Biochemist: A phenylalanine on a helix sits at the heart of this site, with several nanobody side chains gathered around it. The target is a polymerase beta domain protein from candidate phyla bacteria.

The target sequence is: MTPTQVKELEKKVKEAVESDPDGKNISRIYLFGSFLHGDPKPDSDVDLLFESNKTFSLFQIVDIQDNLSRQLGRKVDLIPKDSLDKYIKDDVLSEAKKIYDNG

The starting nanobody is: QVQLVESGGALVQPGGSLRLSCAASGFTSLIHGVRWYRQAPGKEREWVAGIYYADDSTSYEDSVEGRFTISRDDARNTVYLQMNSLKPEDTAVYYCAALVRTGRYTYRLYWGQGTQVTVSS

The two are predicted to dock like this:
């Protein structure tokens, strides 16, 4: 990804989170996977991890995921960071890029 | 894949009752819950009722609580919405949506086609 592409993604993610009713409870979002490290194809999915101030239900997560998908024009997989297995969590986080931080 | 078919929509008089069905087929073991949504003409789609399969916990939007009951029949892979004391405001296309596990860490909603409920004299 170019620096301009990264900034555009960050802008769209910020806008989507701030417009979502549950967005105030999202503290951080990280980009990972092939979209970050490869040359993403026009139809590549966007893989995101998130941290939150409270536990979200699965329905809340998929509602936010659908909003992100509409804003980005791509399929988004939105995953709670704390749901990752210990074995892969460190590997994913070592390669992930933080793209949203609400303190 | 998971497929959902709604049925049971009809024209009813105010104060009447109706039961909607949401029948699931395909990889139904991947379903973790079902919600009913509705969309009235000129309005955005809104959440109505939901059930989680893990503990059968239910939840309802305020305007339908006490009038609508969501339930499920595991043997038939079907979720029901019992609607009592129907009002003209309840007129909408009703959709079921299933929360489906699509990967080790990922979930998506799968939607039915909708069924029309009309409450009118």
């Amino acid at each position: 990804m170019t620096p301009t592409q990264v900034k555009e993604l960050e802008k769209k993610v910020k806008e989507a989170v701030e417009s979502d009713p549950d967005g105030k409870n999202i503290s951080r979002i990280y980009l990972f996977g092939s979209f970050l490290h490869g040359d993403p194809k026009p139809d590549s999915d966007v893989d995101l991890l998130f941290e939150s101030n409270k536990t979200f239900s699965l329905f809340q997560i998929v509602d936010i995921q659908d909003n992100l998908s509409r804003q980005l024009g791509r399929k988004v997989d939105l995953i709670p960071k704390d749901s990752l297995d210990k074995y892969i969590k460190d590997d994913v986080l070592s390669e992930a890029k933080k793209i949203y931080d609400n303190g | 894949q998971v497929q959902l078919v709604e049925s049971g929509g009809a024209l009813v008089q105010p104060g009447g009752s109706l039961r909607l069905s949401c029948a699931a087929s395909g990889f139904t073991s991947l379903i973790h819950g079902v919600r009913w949504y509705r969309q009235a003409p000129g309005k955005e789609r809104e959440w109505v009722a939901g059930i989680y399969y893990a503990d059968d916990s239910t939840s309802y939007e305020d305007s339908v609580e006490g009038r609508f009951t969501i339930s499920r029949d595991d043997a038939r892979n079907t979720v029901y919405l019992q609607m009592n004391s129907l009002k003209p405001e309840d007129t909408a296309v009703y959709y079921c949506a299933a929360l489906v596990r699509t990967g080790r860490y990922t979930y998506r909603l799968y939607w039915g086609q909708g069924t029309q409920v009309t409450v009118s004299s």

How do the two meet?

Structural biologist: That residue is the target's Phe59, numbering each chain sequentially rather than by an antibody scheme. The binder reaches it with Arg35 in CDR1, Tyr52 in CDR2, and Leu99 and Leu109 in CDR3. The middle of CDR3 extends across a target strand toward the loop bearing Asp85. All the structures and binding effects here are computed estimates, which only experiments could confirm.

Biochemist: What does the swap Y52K do?

Structural biologist: It scores far below the parent sequence, our best design so far. The binder's Tyr52 rests against target Phe59 and hydrogen-bonds to its backbone and to Ser57. With lysine, the nanobody cannot be placed reliably, so perhaps a flexible, positive side chain is unwelcome here.

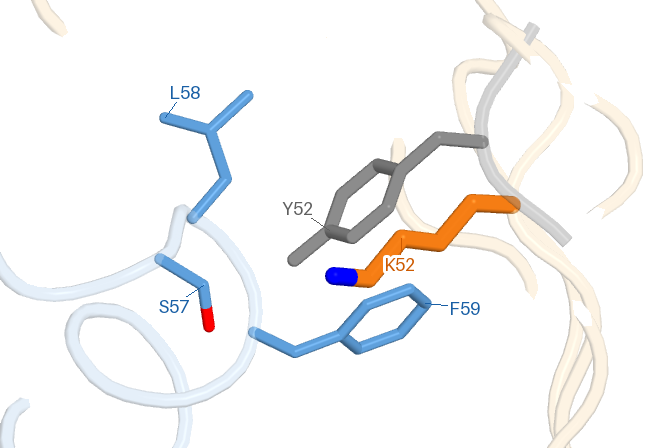
Y52K is shown with the old side chain gray, the new one orange, and target Ser57, Leu58 and Phe59 blue. Only one of the repeated predictions is pictured each time, with dashes for its possible hydrogen bonds; the text goes by what most predictions agree on, which may be fewer bonds.

Biochemist: How about Y105V, in CDR3?

Structural biologist: The calculation strongly disfavors it. Tyr105 nestles among the target's Ile79, Ser83, Leu84 and Ile88, and hydrogen-bonds to the backbone and side chain of Asp85. The mutant has no dependable bound model. Valine is probably too short for that patch, and its side chain cannot hydrogen-bond.

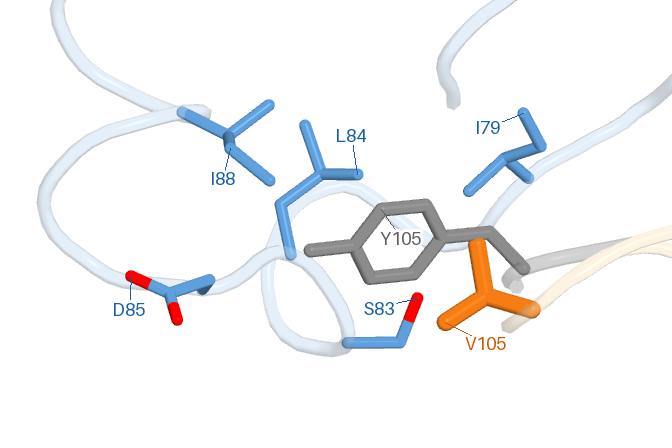
Y105V is shown beside target Ile79, Ser83, Leu84, Asp85 and Ile88.

Biochemist: And Y105F?

Structural biologist: That is also far inferior by the score. Phenylalanine keeps the ring and removes only the hydroxyl, yet the binding arrangement becomes uncertain. This suggests that the polar link to target Asp85 matters alongside the ring's packing.

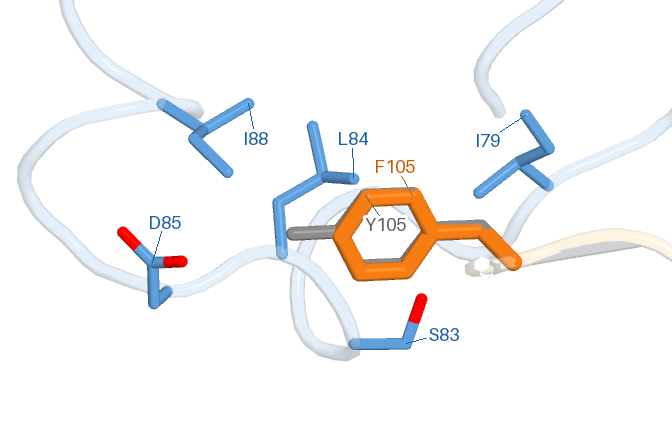
Y105F appears with target Ile79, Ser83, Leu84, Asp85 and Ile88.

Biochemist: What happens with Y107M?

Structural biologist: It scores far below the parent sequence. This CDR3 tyrosine lies against target Leu58, while its backbone hydrogen-bonds to target Gln65. Methionine could in principle keep a backbone bond, but no convincing complex emerges. The flat ring may help hold the loop in position.

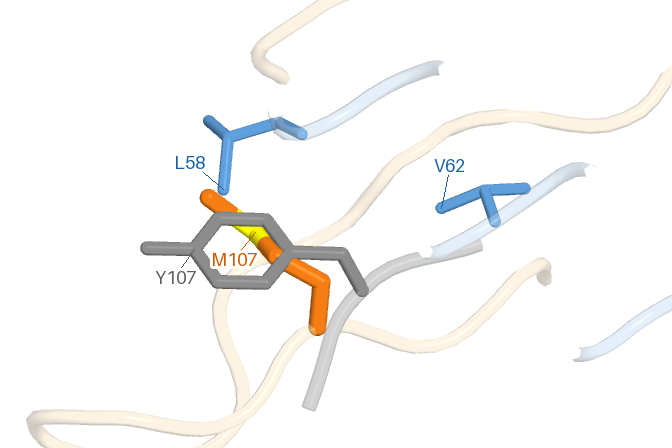
Y107M is drawn next to target Leu58 and Val62.

Biochemist: Where does Y105I land?

Structural biologist: It is heavily disfavored, with no trustworthy placement on the target. Isoleucine is hydrophobic, like the target's Ile79 and Ile88, but lacks both the ring and the hydroxyl of tyrosine. Hydrophobicity alone seems insufficient here.

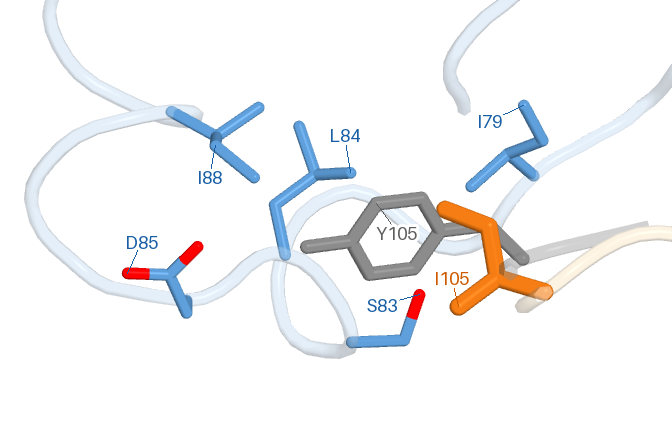
Y105I is pictured with target Ile79, Ser83, Leu84, Asp85 and Ile88.

Biochemist: What about L99Y, near the start of CDR3?

Structural biologist: By the score, it is much inferior. Leu99 fits against a hydrophobic face of the target helix, formed by Leu58, Phe59 and Val62. Tyrosine may be too bulky or too polar for that space, though the mutant's model is too uncertain to show which.

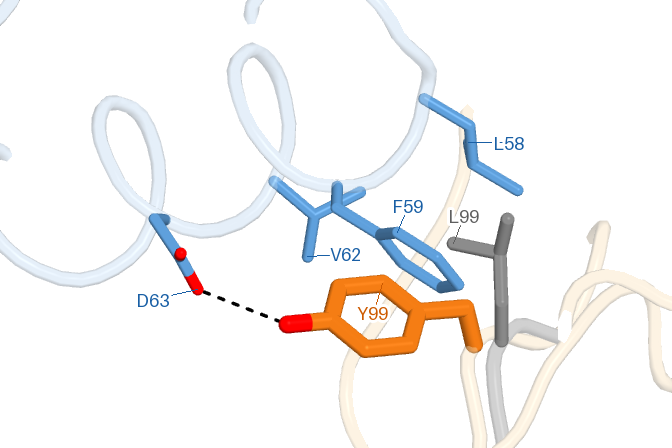
L99Y is shown with target Leu58, Phe59, Val62 and Asp63.

Biochemist: How does T106S fare?

Structural biologist: It scores far below the parent sequence. Thr106 in CDR3 lies on the target strand at Asp77 and Ile79. Serine keeps the hydroxyl but yields no reliable complex. I infer that threonine's methyl group supplies packing, or that its branching steadies the loop.

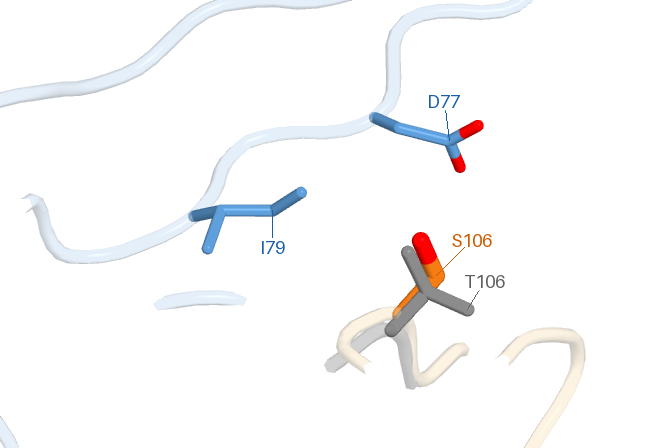
T106S is seen beside target Asp77 and Ile79.

Biochemist: And R35K, in CDR1?

Structural biologist: The calculation disfavors it by a wide margin. Arg35 leans on target Phe59 and forms a salt bridge with Asp63. Lysine preserves the charge, but the docking is unresolved. Arginine's reach and flat guanidinium group may be needed to serve both partners.

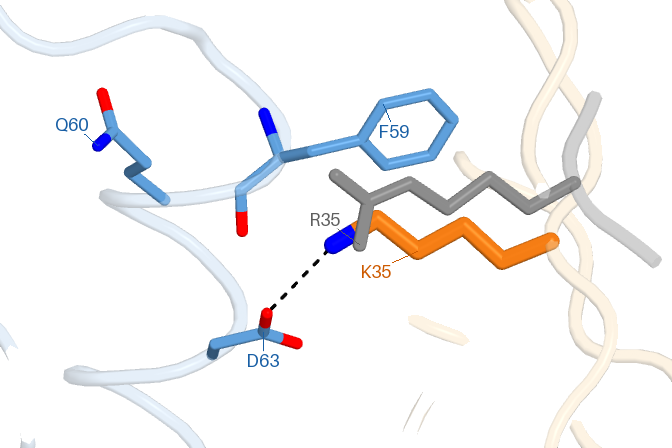
R35K is displayed with target Phe59, Gln60 and Asp63.

Biochemist: What does Y52D give?

Structural biologist: It scores above the parent sequence and is carried forward. The tyrosine's hydrogen bonds to target Ser57 and the Phe59 backbone disappear, along with its packing, and Asp52 makes no persistent contact in return. The contacts therefore don't explain the gain. Given the lysine result, a short or negative side chain may suit this spot.

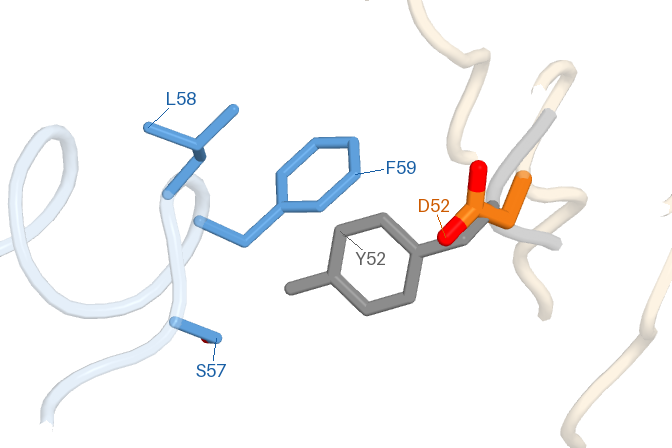
Y52D is drawn with target Ser57, Leu58 and Phe59.

Biochemist: With Asp52 now in the parent sequence, what does Y107D do?

Structural biologist: It is strongly disfavored, and its bound position cannot be established. A small, charged group replaces the ring that covers target Leu58, probably a poor match for that nonpolar surface.

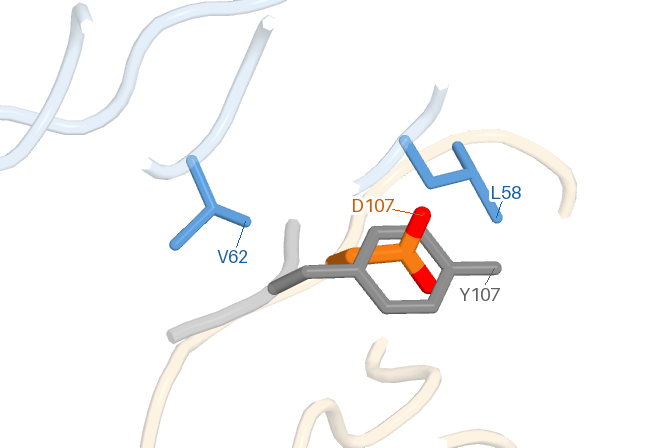
Y107D appears beside target Leu58 and Val62.

Biochemist: How does Y105F behave in this background?

Structural biologist: It scores far below the parent sequence, and here the contacts can be read. Phe105 still touches target Ile79, Ser83, Leu84 and Ile88, but the hydrogen bonds to Asp85 are gone. Elsewhere, binder Leu109 leaves target Phe59, and binder Arg108 no longer sits near the like-charged target Lys75. Since the ring keeps its neighbors, the hydroxyl looks like the important loss.

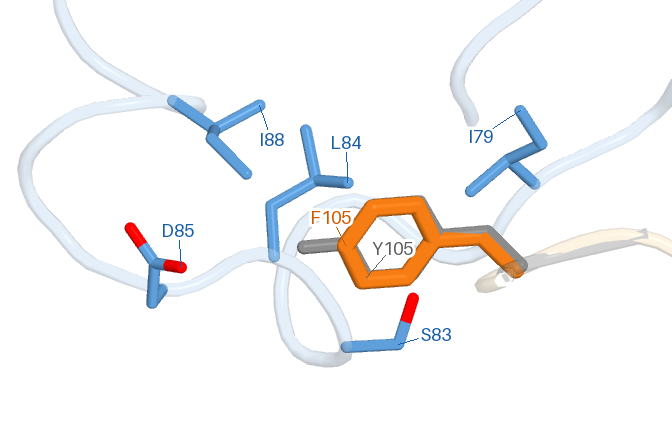
Y105F is shown among target Ile79, Ser83, Leu84, Asp85 and Ile88.

Biochemist: What about L99G?

Structural biologist: That mutant is far inferior by the score and has no well-defined complex. Glycine removes the side chain that meets target Leu58, Phe59 and Val62, likely leaving a gap and loosening the loop.

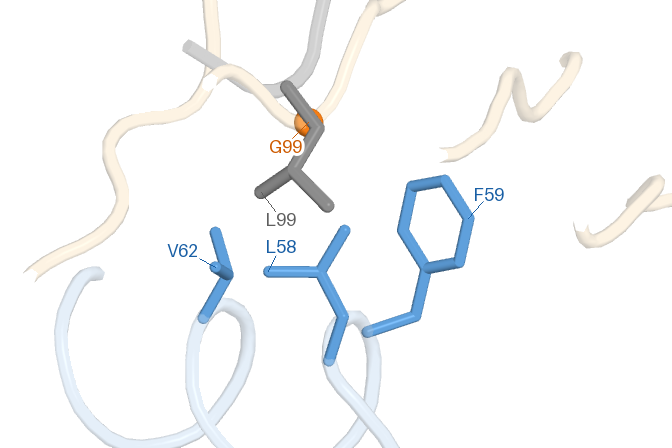
L99G is pictured beside target Leu58, Phe59 and Val62.

Biochemist: And R35L?

Structural biologist: It is sharply disfavored by the calculation. Leucine could plausibly touch target Phe59, but cannot replace arginine's salt bridge to Asp63. No credible arrangement is predicted, so that explanation remains an inference.

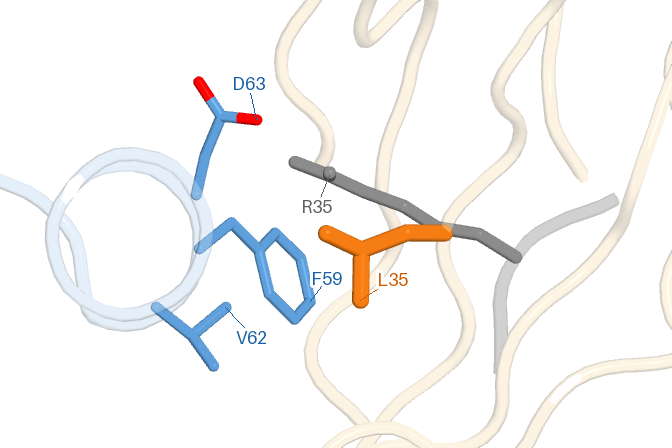
R35L is drawn alongside target Phe59, Val62 and Asp63.

Biochemist: What does Y107M do alongside Asp52?

Structural biologist: Again it scores far below the parent sequence, without a settled placement. In either background, a flexible hydrophobic chain seems a poor substitute for the ring against target Leu58.

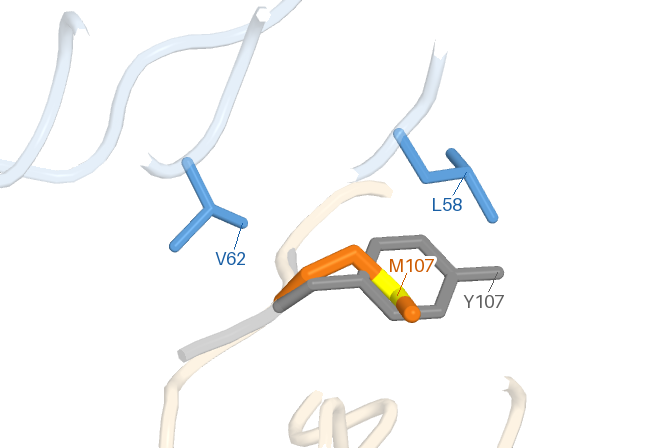
Y107M is seen with target Leu58 and Val62.

Biochemist: How does L99E come out?

Structural biologist: The calculation strongly disfavors it, leaving the new contacts unknown. Glutamate would bring a charge against target Leu58, Phe59 and Val62, where shedding its water should be costly. Together with tyrosine and glycine, it points to a need for a medium-sized, nonpolar side chain.

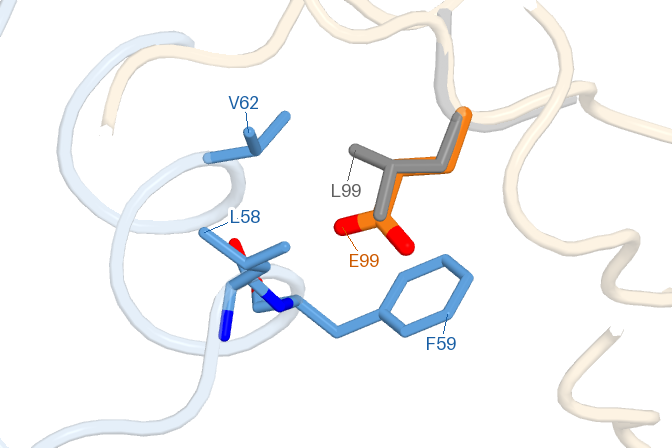
L99E is laid onto the earlier design's pose, beside target Leu58, Phe59 and Val62.

Biochemist: What is the effect of T106N?

Structural biologist: It scores below the parent sequence. Asn106 stays against target Asp77 and adds a hydrogen bond to it, while binder Arg108 gains one to the backbone of target Val76. However, the contact with target Ile79 is lost. As with serine, threonine's methyl group appears to be missed, and the added hydrogen bonds don't make up the difference.

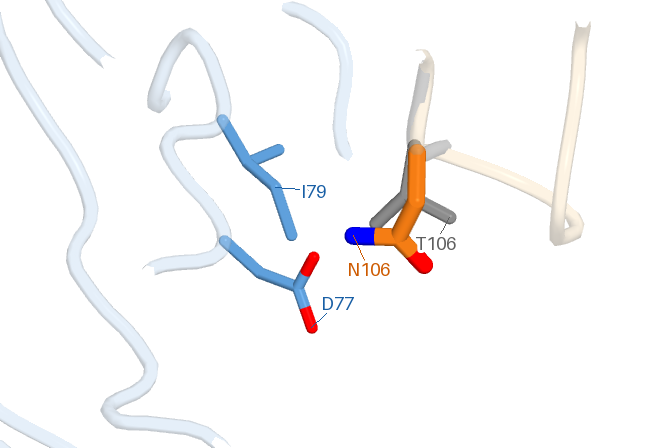
T106N is displayed next to target Asp77 and Ile79.

Biochemist: And R108K, further along CDR3?

Structural biologist: It is much inferior by the score. In the parent sequence, Arg108 forms salt bridges with target Asp45 and Asp77 and lies against Lys75 despite their like charges. Lys108 holds no lasting contact with the target. Arginine's broader hydrogen-bonding group probably matters beyond its charge.

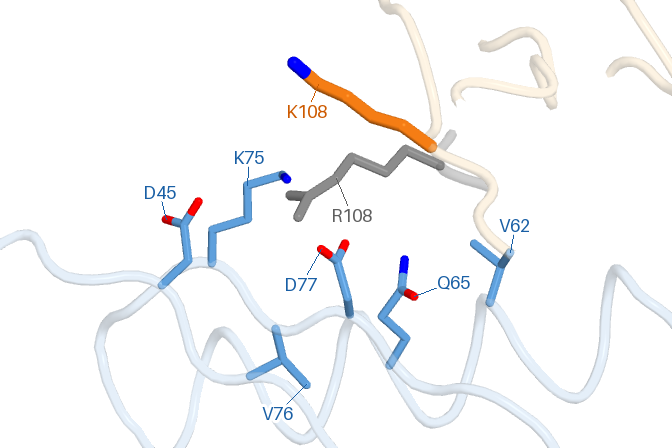
R108K is shown with target Asp45, Val62, Gln65, Lys75, Val76 and Asp77.

Biochemist: What happens with V34W, in CDR1?

Structural biologist: It scores far above the parent sequence and is kept along with Y52D. Like the valine, Trp34 only grazes target Phe59. The contact changes lie elsewhere: binder Asp52 now rests against Phe59, and binder Arg108 gains a hydrogen bond to the target's Val76 backbone while losing its salt bridge to Asp45. The large ring may adjust how the binder's loops sit, but its own target contact doesn't explain the gain.

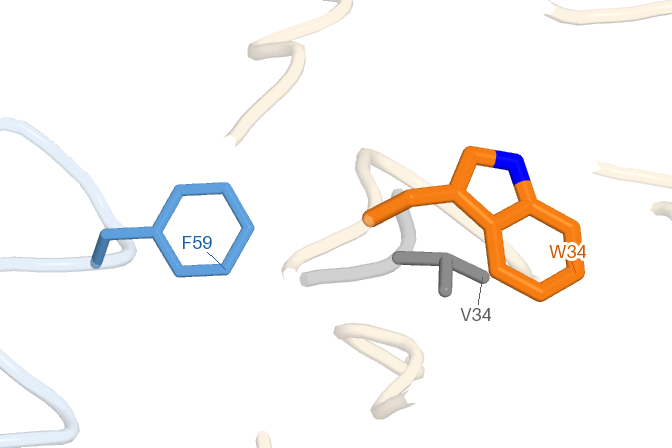
V34W is drawn beside target Phe59.

Biochemist: With Trp34 in place, what does R35F do?

Structural biologist: It is strongly disfavored, and the complex is left undetermined. A phenyl ring might stack on target Phe59, but it gives up the charge pairing with Asp63. Like lysine and leucine, it seems to offer only part of what arginine does.

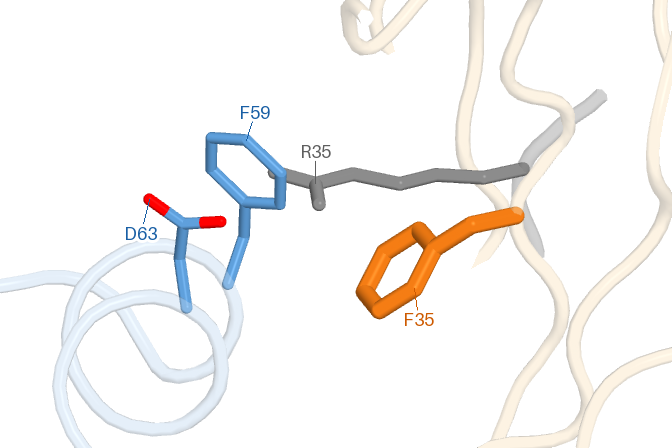
R35F appears with target Phe59 and Asp63.

Biochemist: Which design is best overall?

Structural biologist: V34W+Y52D, which scores far above the starting nanobody and has a confidently predicted interface.

Its sequence is: QVQLVESGGALVQPGGSLRLSCAASGFTSLIHGWRWYRQAPGKEREWVAGIDYADDSTSYEDSVEGRFTISRDDARNTVYLQMNSLKPEDTAVYYCAALVRTGRYTYRLYWGQGTQVTVSS

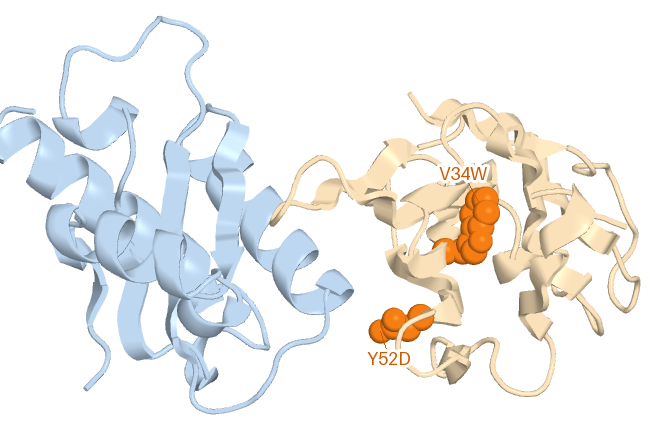
The whole final complex shows the target in pale blue, the binder in pale orange, and the V34W+Y52D side chains as orange spheres.

Biochemist: So what does this target want from a binder?

Structural biologist: The predictions favor covering the target's hydrophobic Leu58, Phe59 and Val62 while pairing with the nearby aspartates. At that helix, the binder does best with leucine at 99, tyrosine at 107, and arginine at 35 to reach target Asp63. Along the strand and loop, the preferences are threonine at 106 against target Ile79, arginine at 108 for target Asp77, and tyrosine at 105, whose hydroxyl reaches target Asp85. Binder Arg104 also pairs with Asp85, and binder Leu109 helps cover the helix, though neither is varied here.

The calculation argues against seemingly conservative swaps at the main contacts: lysine for arginine, phenylalanine for Tyr105, or serine for Thr106. It also disfavors acidic residues at binder positions 99 and 107, a much larger or smaller residue at 99, and lysine at 52. The predicted gains come from beside those main contacts, with aspartate at binder position 52 and, in that background, tryptophan at 34.